# Substitutions in a minibinder against a Lactococcus lipoyl-binding domain-containing protein

The target is a lipoyl-binding domain-containing protein from Lactococcus.

Target sequence: MLNEKNRFFIIENLLGDIKTTSNDNKISVLYKETRLVGCRIFLSKIVGFVHFKYKLSKGLTLSQGDYLLYIEELKILNDIFMEESGKVEAIYVEEGQFVMYGTPLVLIRVK

Starting binder: SLIEKLEEIIDTMVMTAKSIKKGLEYIRKKPSKQMIKAVRQSIEFFKLLVDKAQKIFEEIEKQQ

Predicted starting complex, target first:
């Protein structure tokens, strides 16, 4: 079973490659700033379109169970909630963006 | 363990492949540039996973 730490290692490797090749795939800020210490990255587990119900910005503090965003898969709305309290450190997606398995969504600082 | 790491990579490969198939279903219905780009990036990610799995297995072989 994949856990969030294993996803970080895979994403971190991919982010390093993207950082050196293209601005459109530039997620290097997260890779360098966090070294993933004290942070958790939310990755999409499904294919669909990202939608924000509420404005999400860097610095926003959210509590465990708070609403984060949803992913529209066909006509199904898949809500994503905070797993523990934390602060939004980075947002990798925009309203209406098409995402797939493993697409980075949001980085949350939990410590 | 190296075997556990390899199994995690293989599981990720399976989920990535399923995601690519679903993305192609979206493209078949109504293609868009962002969908095509997303599928291309997932195929590239799949290639990276294959490369990583190969390196881990080579390490397992060396420990025989």
């Amino acid at each position: 079973m994949l856990n969030e730490k294993n996803r970080f290692f895979i994403i971190e490797n991919l982010l390093g490659d993207i950082k050196t090749t293209s601005n459109d795939n530039k997620i290097s800020v997260l890779y360098k700033e966090t070294r993933l210490v004290g942070c958790r990255i939310f990755l999409s587990k499904i294919v669909g379109f990202v939608h924000f119900k509420y404005k999400l910005s860097k610095g926003l503090t959210l509590s465990q169970g708070d609403y984060l965003l949803y992913i529209e898969e066909l006509k199904i709305l898949n809500d994503i909630f905070m797993e523990e309290s934390g602060k939004v450190e980075a947002i990798y997606v925009e309203e209406g963006q098409f995402v797939m398995y493993g697409t980075p969504l949001v980085l949350i600082r939990v410590k | 363990s190296l075997i556990e790491k390899l199994e995690e990579i293989i599981d990720t490969m399976v989920m990535t492949a399923k995601s690519i198939k679903k993305g192609l279903e979206y493209i078949r219905k109504k293609p868009s540039k962002q969908m095509i780009k997303a599928v291309r990036q997932s195929i590239e990610f799949f290639k990276l996973l294959v490369d990583k799995a190969q390196k881990i297995f080579e390490e397992i072989e060396k420990q025989q």

All complexes here are computer models, and the binding outcomes are predicted from them, not measured.

## 1. A38P/L48I

A38P/L48I is predicted to destabilize the complex severely compared with the starting binder. Originally, A38 in the binder's second helix rests against target F98 and M100, while L48 has no consistent contact. The candidate cannot be docked reliably, so its contacts are unknown. Proline disrupts helical hydrogen bonding, which makes A38P the likelier cause, though the substitutions are not tested separately. The starting binder remains the current lead.

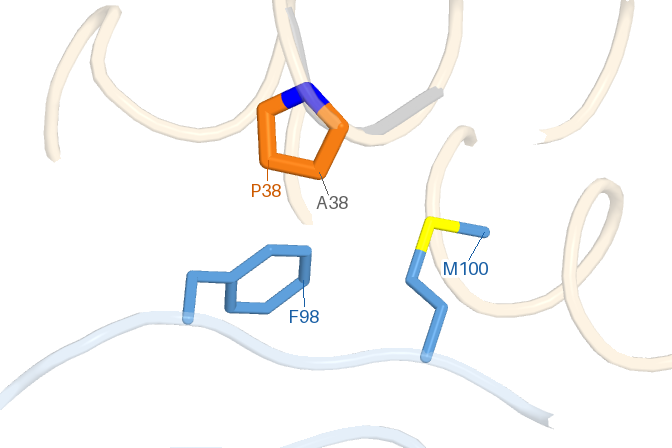
A38P is overlaid on the earlier pose near target F98 and M100, with the old side chain gray, the new one orange and target residues blue. Here and below, any dashes link polar atoms that lie close in one sampled model; the discussion ignores those that don't recur across predictions.

## 2. E8D/A38Y

A large destabilization is predicted for E8D/A38Y. Binder E8, in the first helix, has no lasting contact to lose, whereas tyrosine at 38 puts a bulky ring where a methyl group meets target F98 and M100. Crowding is plausible, but the model finds no trustworthy binding position to check it against. Neither substitution is kept.

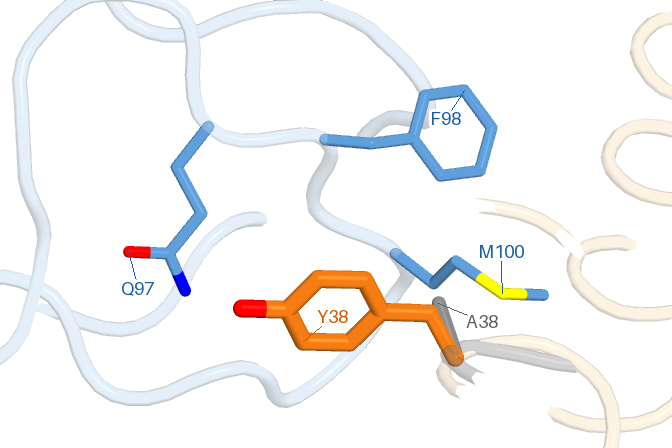
A38Y is overlaid on the earlier pose beside target Q97, F98 and M100.

## 3. T12I/Q41L

T12I/Q41L is predicted to destabilize the complex greatly. In the current lead, T12 in the first helix only grazes target Y101, and Q41 in the second has no regular partner. Both substitutions replace polar side chains with hydrophobic ones, and the candidate's placement becomes uncertain. Such sparse original contacts do not explain the loss, and the pair is dropped.

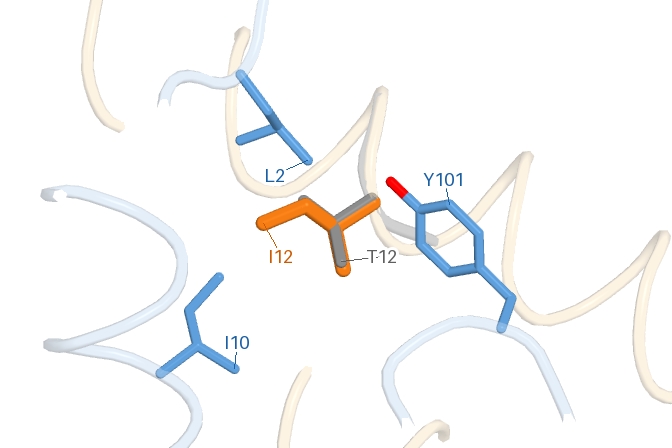
T12I is superimposed on the earlier pose with target L2, I10 and Y101.

## 4. E8D

On its own, E8D is predicted to leave the stability of the complex about the same. Neither acid engages the target consistently, and binder Y26 loses its contact with target L74 at no evident cost. E8D is not adopted, but its neutrality points to A38Y as the damaging part of candidate 2. Position 38 probably needs a small, helix-friendly residue.

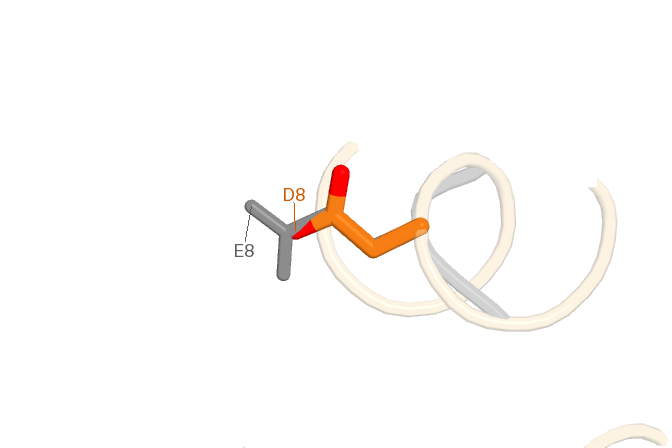
E8D is shown with the old binder laid onto the new pose and no target residue close enough to draw.

## 5. M35I/Q41D

M35I/Q41D is predicted to stabilize the complex. In the second helix, binder M35 touches target F49 and F98, while the shorter, branched isoleucine keeps only F98. Binder position 41, previously unengaged, now forms a salt bridge with target R7. That charge pairing is an attractive explanation, but isoleucine's fit against the aromatic ring could also contribute, and the credit cannot be divided. This candidate becomes the current lead.

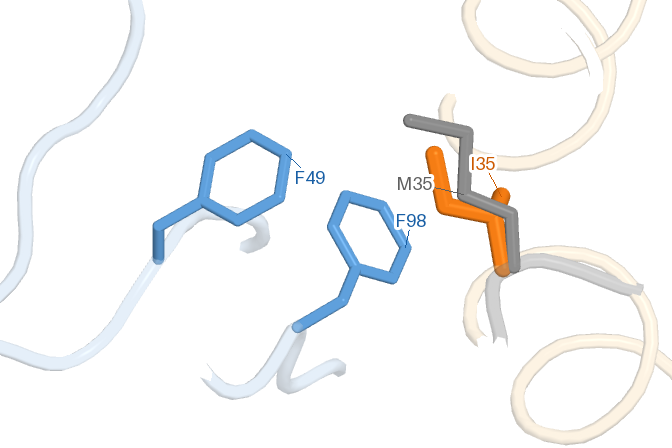
M35I appears beside target F49 and F98, with the old binder laid onto the new pose.

## 6. Q34Y/I35V

The prediction for Q34Y/I35V is a sharply destabilized complex. Binder Q34 lies against target Q97 and F98 and hydrogen-bonds to the F98 backbone, whereas tyrosine holds none of these contacts. Valine at 35 still reaches F98. Losing glutamine's well-placed amide seems the larger problem, although the smaller valine may add to it. The current lead stands.

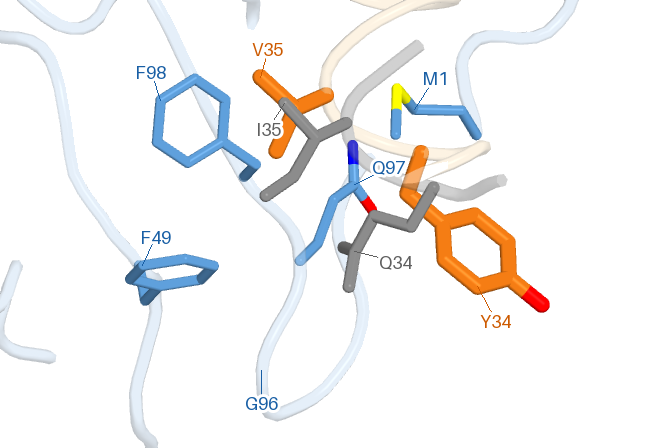
Q34Y and I35V are shown with target M1, F49, G96, Q97 and F98.

## 7. Y26R/D41H

Y26R/D41H is predicted to destabilize the complex heavily. Binder Y26, in the first helix, covers target V47, F49 and F98, and arginine retains only F98. A flexible, charged side chain is probably a poor replacement for a ring on this hydrophobic patch.

Meanwhile, H41 gives up the salt bridge to target R7 and merely brushes target E4, and binder K22 loses a salt bridge to target E73. Either substitution could account for much of the damage, and both are discarded.

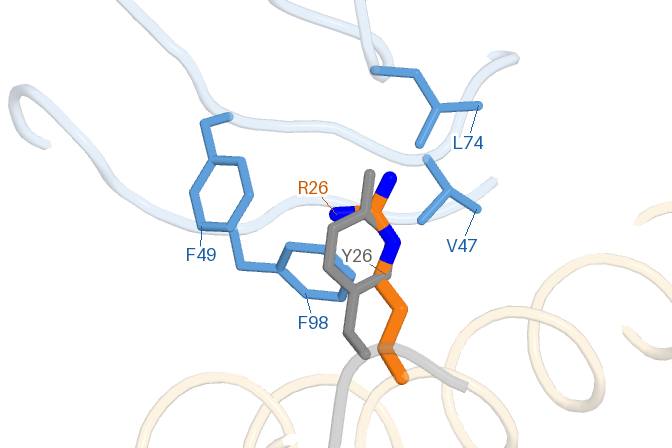
Y26R is shown against target V47, F49, L74 and F98.

## 8. K5L/I20V

No real change in stability is predicted for K5L/I20V. In the first helix, leucine at 5 turns a glancing contact with target L15 into a firmer one, and position 20 stays at the fringe of target M100. Binder L48 also picks up target F8. Added hydrophobic contact at the margin apparently counts for little here, and the pair is not carried forward.

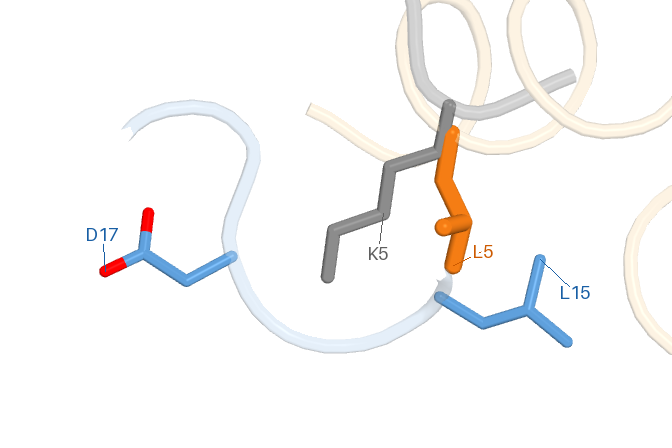
K5L is shown near target L15 and D17.

## 9. K37N

K37N is predicted neither to stabilize nor to destabilize the complex appreciably. Binder K37, in the second helix, only skims target L2, and the shorter asparagine has no persistent contact. The lysine seems to contribute little, but it stays in the current lead.

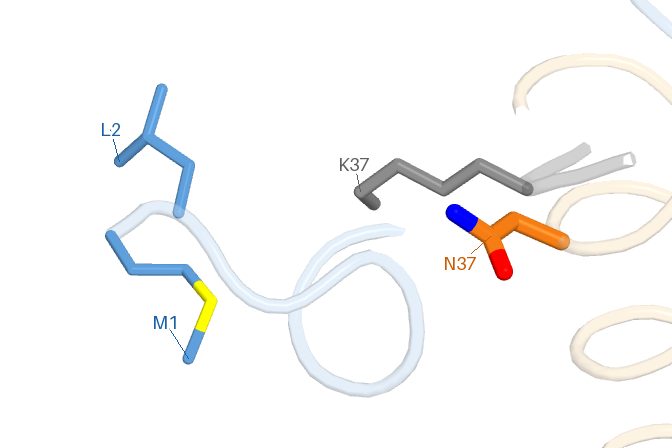
K37N is shown near target M1 and L2.

## 10. M15R

M15R is predicted to destabilize the complex. Both methionine and arginine at this first-helix position lie against target Y101, so no lost partner explains the result. Arginine can interact well with aromatic rings, but here the cost of partly burying its charge may outweigh that benefit. Methionine is retained.

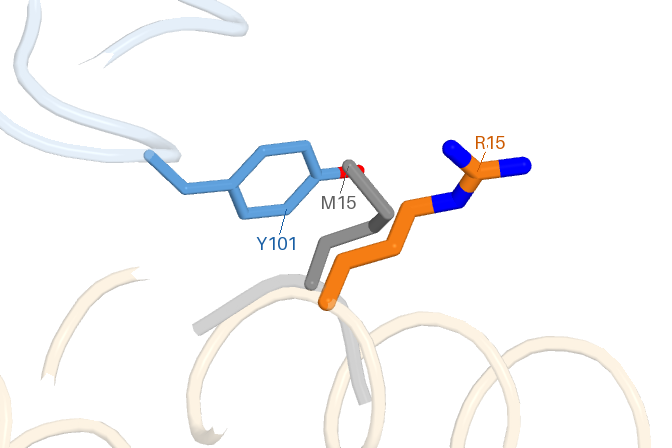
M15R is shown beside target Y101.

## 11. T16Q

With T16Q, the predicted stability is essentially unchanged. Binder T16 is only marginally in contact with target Y101, while the longer glutamine hydrogen-bonds to that residue's backbone. The new bond may just repay the cost of shedding water and fixing a flexible side chain. The current lead keeps threonine.

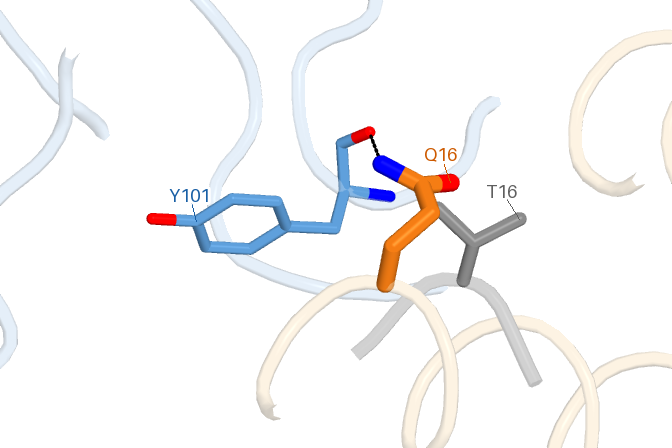
T16Q is shown next to target Y101.

## 12. D41N

D41N is predicted to leave the complex about as stable as before. The salt bridge to target R7 disappears, but asparagine nestles against R7 and hydrogen-bonds to it through both side-chain and backbone interactions. A negative charge at binder position 41 therefore looks dispensable when a short polar residue can engage the arginine. D41 is kept.

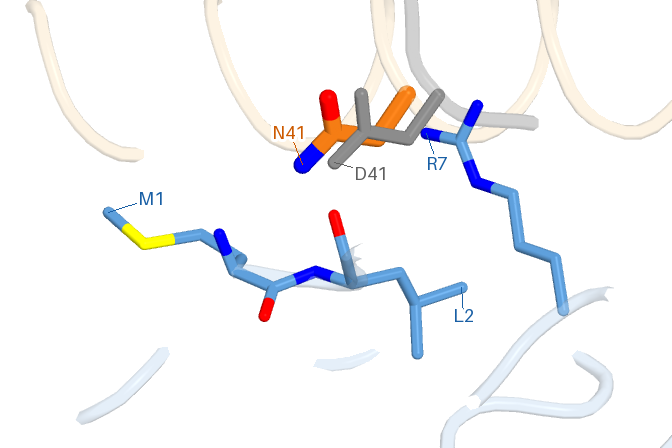
D41N is shown with target M1, L2 and R7.

## 13. T12E

T12E has little predicted effect on the stability of the complex. In the current lead, binder T12 sits against target L14. Glutamate instead lies along target Y101 and hydrogen-bonds to it. Trading one partner for another seems to come out even, and the substitution is not taken up.

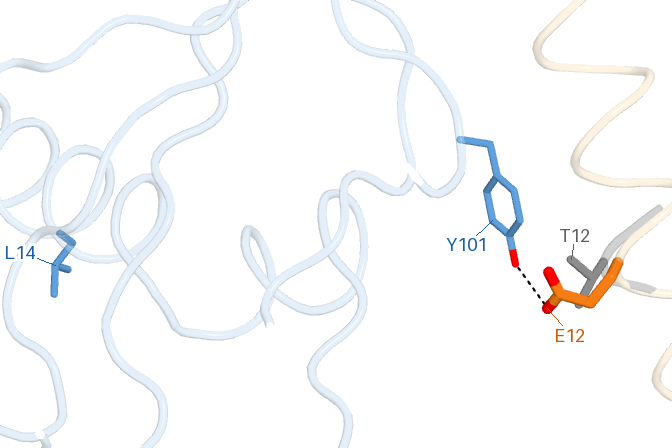
T12E is shown with target L14 and Y101.

## 14. K5N/K52L

K5N/K52L is predicted to destabilize the complex. Asparagine at 5 loses a faint contact with target L15, while leucine at 52, in the second helix, touches L15 just as lysine does. Elsewhere, binder F45 loses target I11 and gains L2, and binder L48 gains target R7. This shift along the target's helix may matter, as may asparagine's low helix propensity, but the contacts give no clear cause. The pair is rejected.

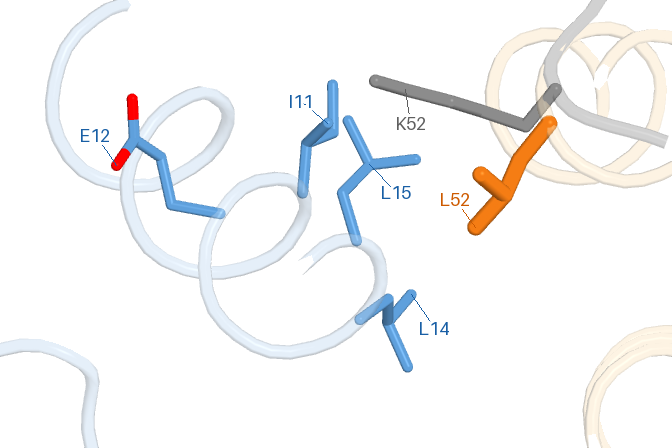
K52L is shown among target I11, E12, L14 and L15.

## 15. E8D/K52R

For E8D/K52R, the complex is predicted to be about as stable as with the current lead. Binder position 8 loses a slight contact with target L14. Arginine at 52 leaves target L15 and only just reaches target E12, without forming a salt bridge. Neither original contact seems essential, and the current lead is unchanged.

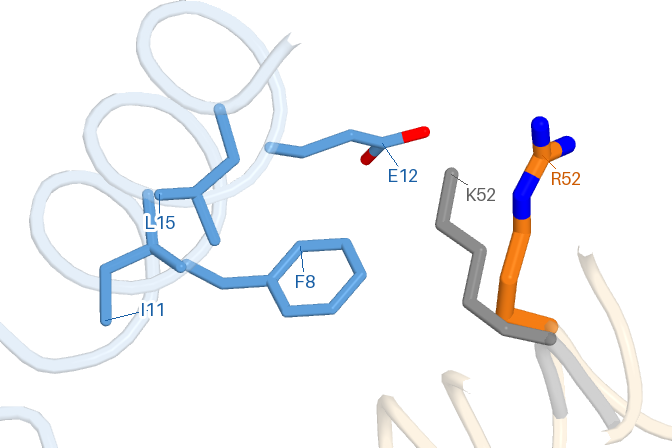
K52R is shown with target F8, I11, E12 and L15.

## 16. F45I

F45I is predicted to stabilize the complex. Binder F45, in the second helix, contacts target I10 and I11, and isoleucine keeps both while adding target L2. Its neighbors gain contacts too: binder D41 with target L2, binder L48 with target R7, and binder L49 with target I11. Replacing the large ring with a compact aliphatic group probably lets the helices settle together more snugly. F45I joins the current lead.

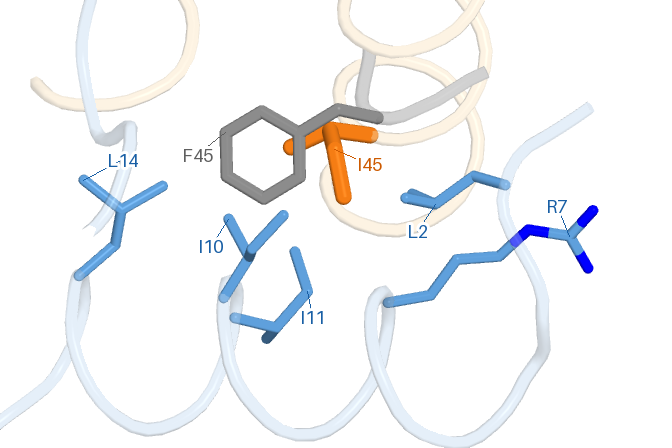
F45I is shown among target L2, R7, I10, I11 and L14.

## The final design and what the target wants

The best design overall carries M35I/Q41D/F45I and is predicted to form a far more stable complex than the starting binder.

Final binder: SLIEKLEEIIDTMVMTAKSIKKGLEYIRKKPSKQIIKAVRDSIEIFKLLVDKAQKIFEEIEKQQ

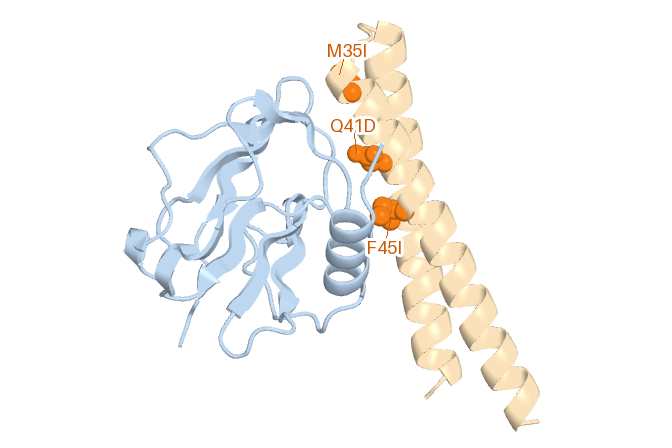
The final complex is shown with the target pale blue, the binder pale orange and the side chains that differ from the start as orange spheres.

Around target V47, F49, L74, F98 and M100, the predictions favor hydrophobic coverage anchored by backbone hydrogen bonds. In the final model, binder Y26 spans the first four and bonds to the L74 backbone, while Q34 bonds to the F98 backbone. Isoleucine at 35 and a small alanine at 38 complete the fit, with V39 and S42 against M100. At target Y101, methionine is preferred to arginine at binder position 15, and binder S19 supplies another backbone hydrogen bond.

Along the target helix bearing I10, I11, L14 and L15, the predictions favor isoleucine over phenylalanine at binder position 45, supported by L48 and L49. Position 41 suits a short polar residue, either aspartate or asparagine. Its salt bridge to target R7 is not a consistent feature of the final model, where D41 rests against target L2.

The models argue against proline or bulk at binder position 38 and arginine at 15. They also caution against replacing Y26 or Q34, although those substitutions are only seen in pairs. Extra contacts from positions 5, 12 and 16 bring no clear predicted gain.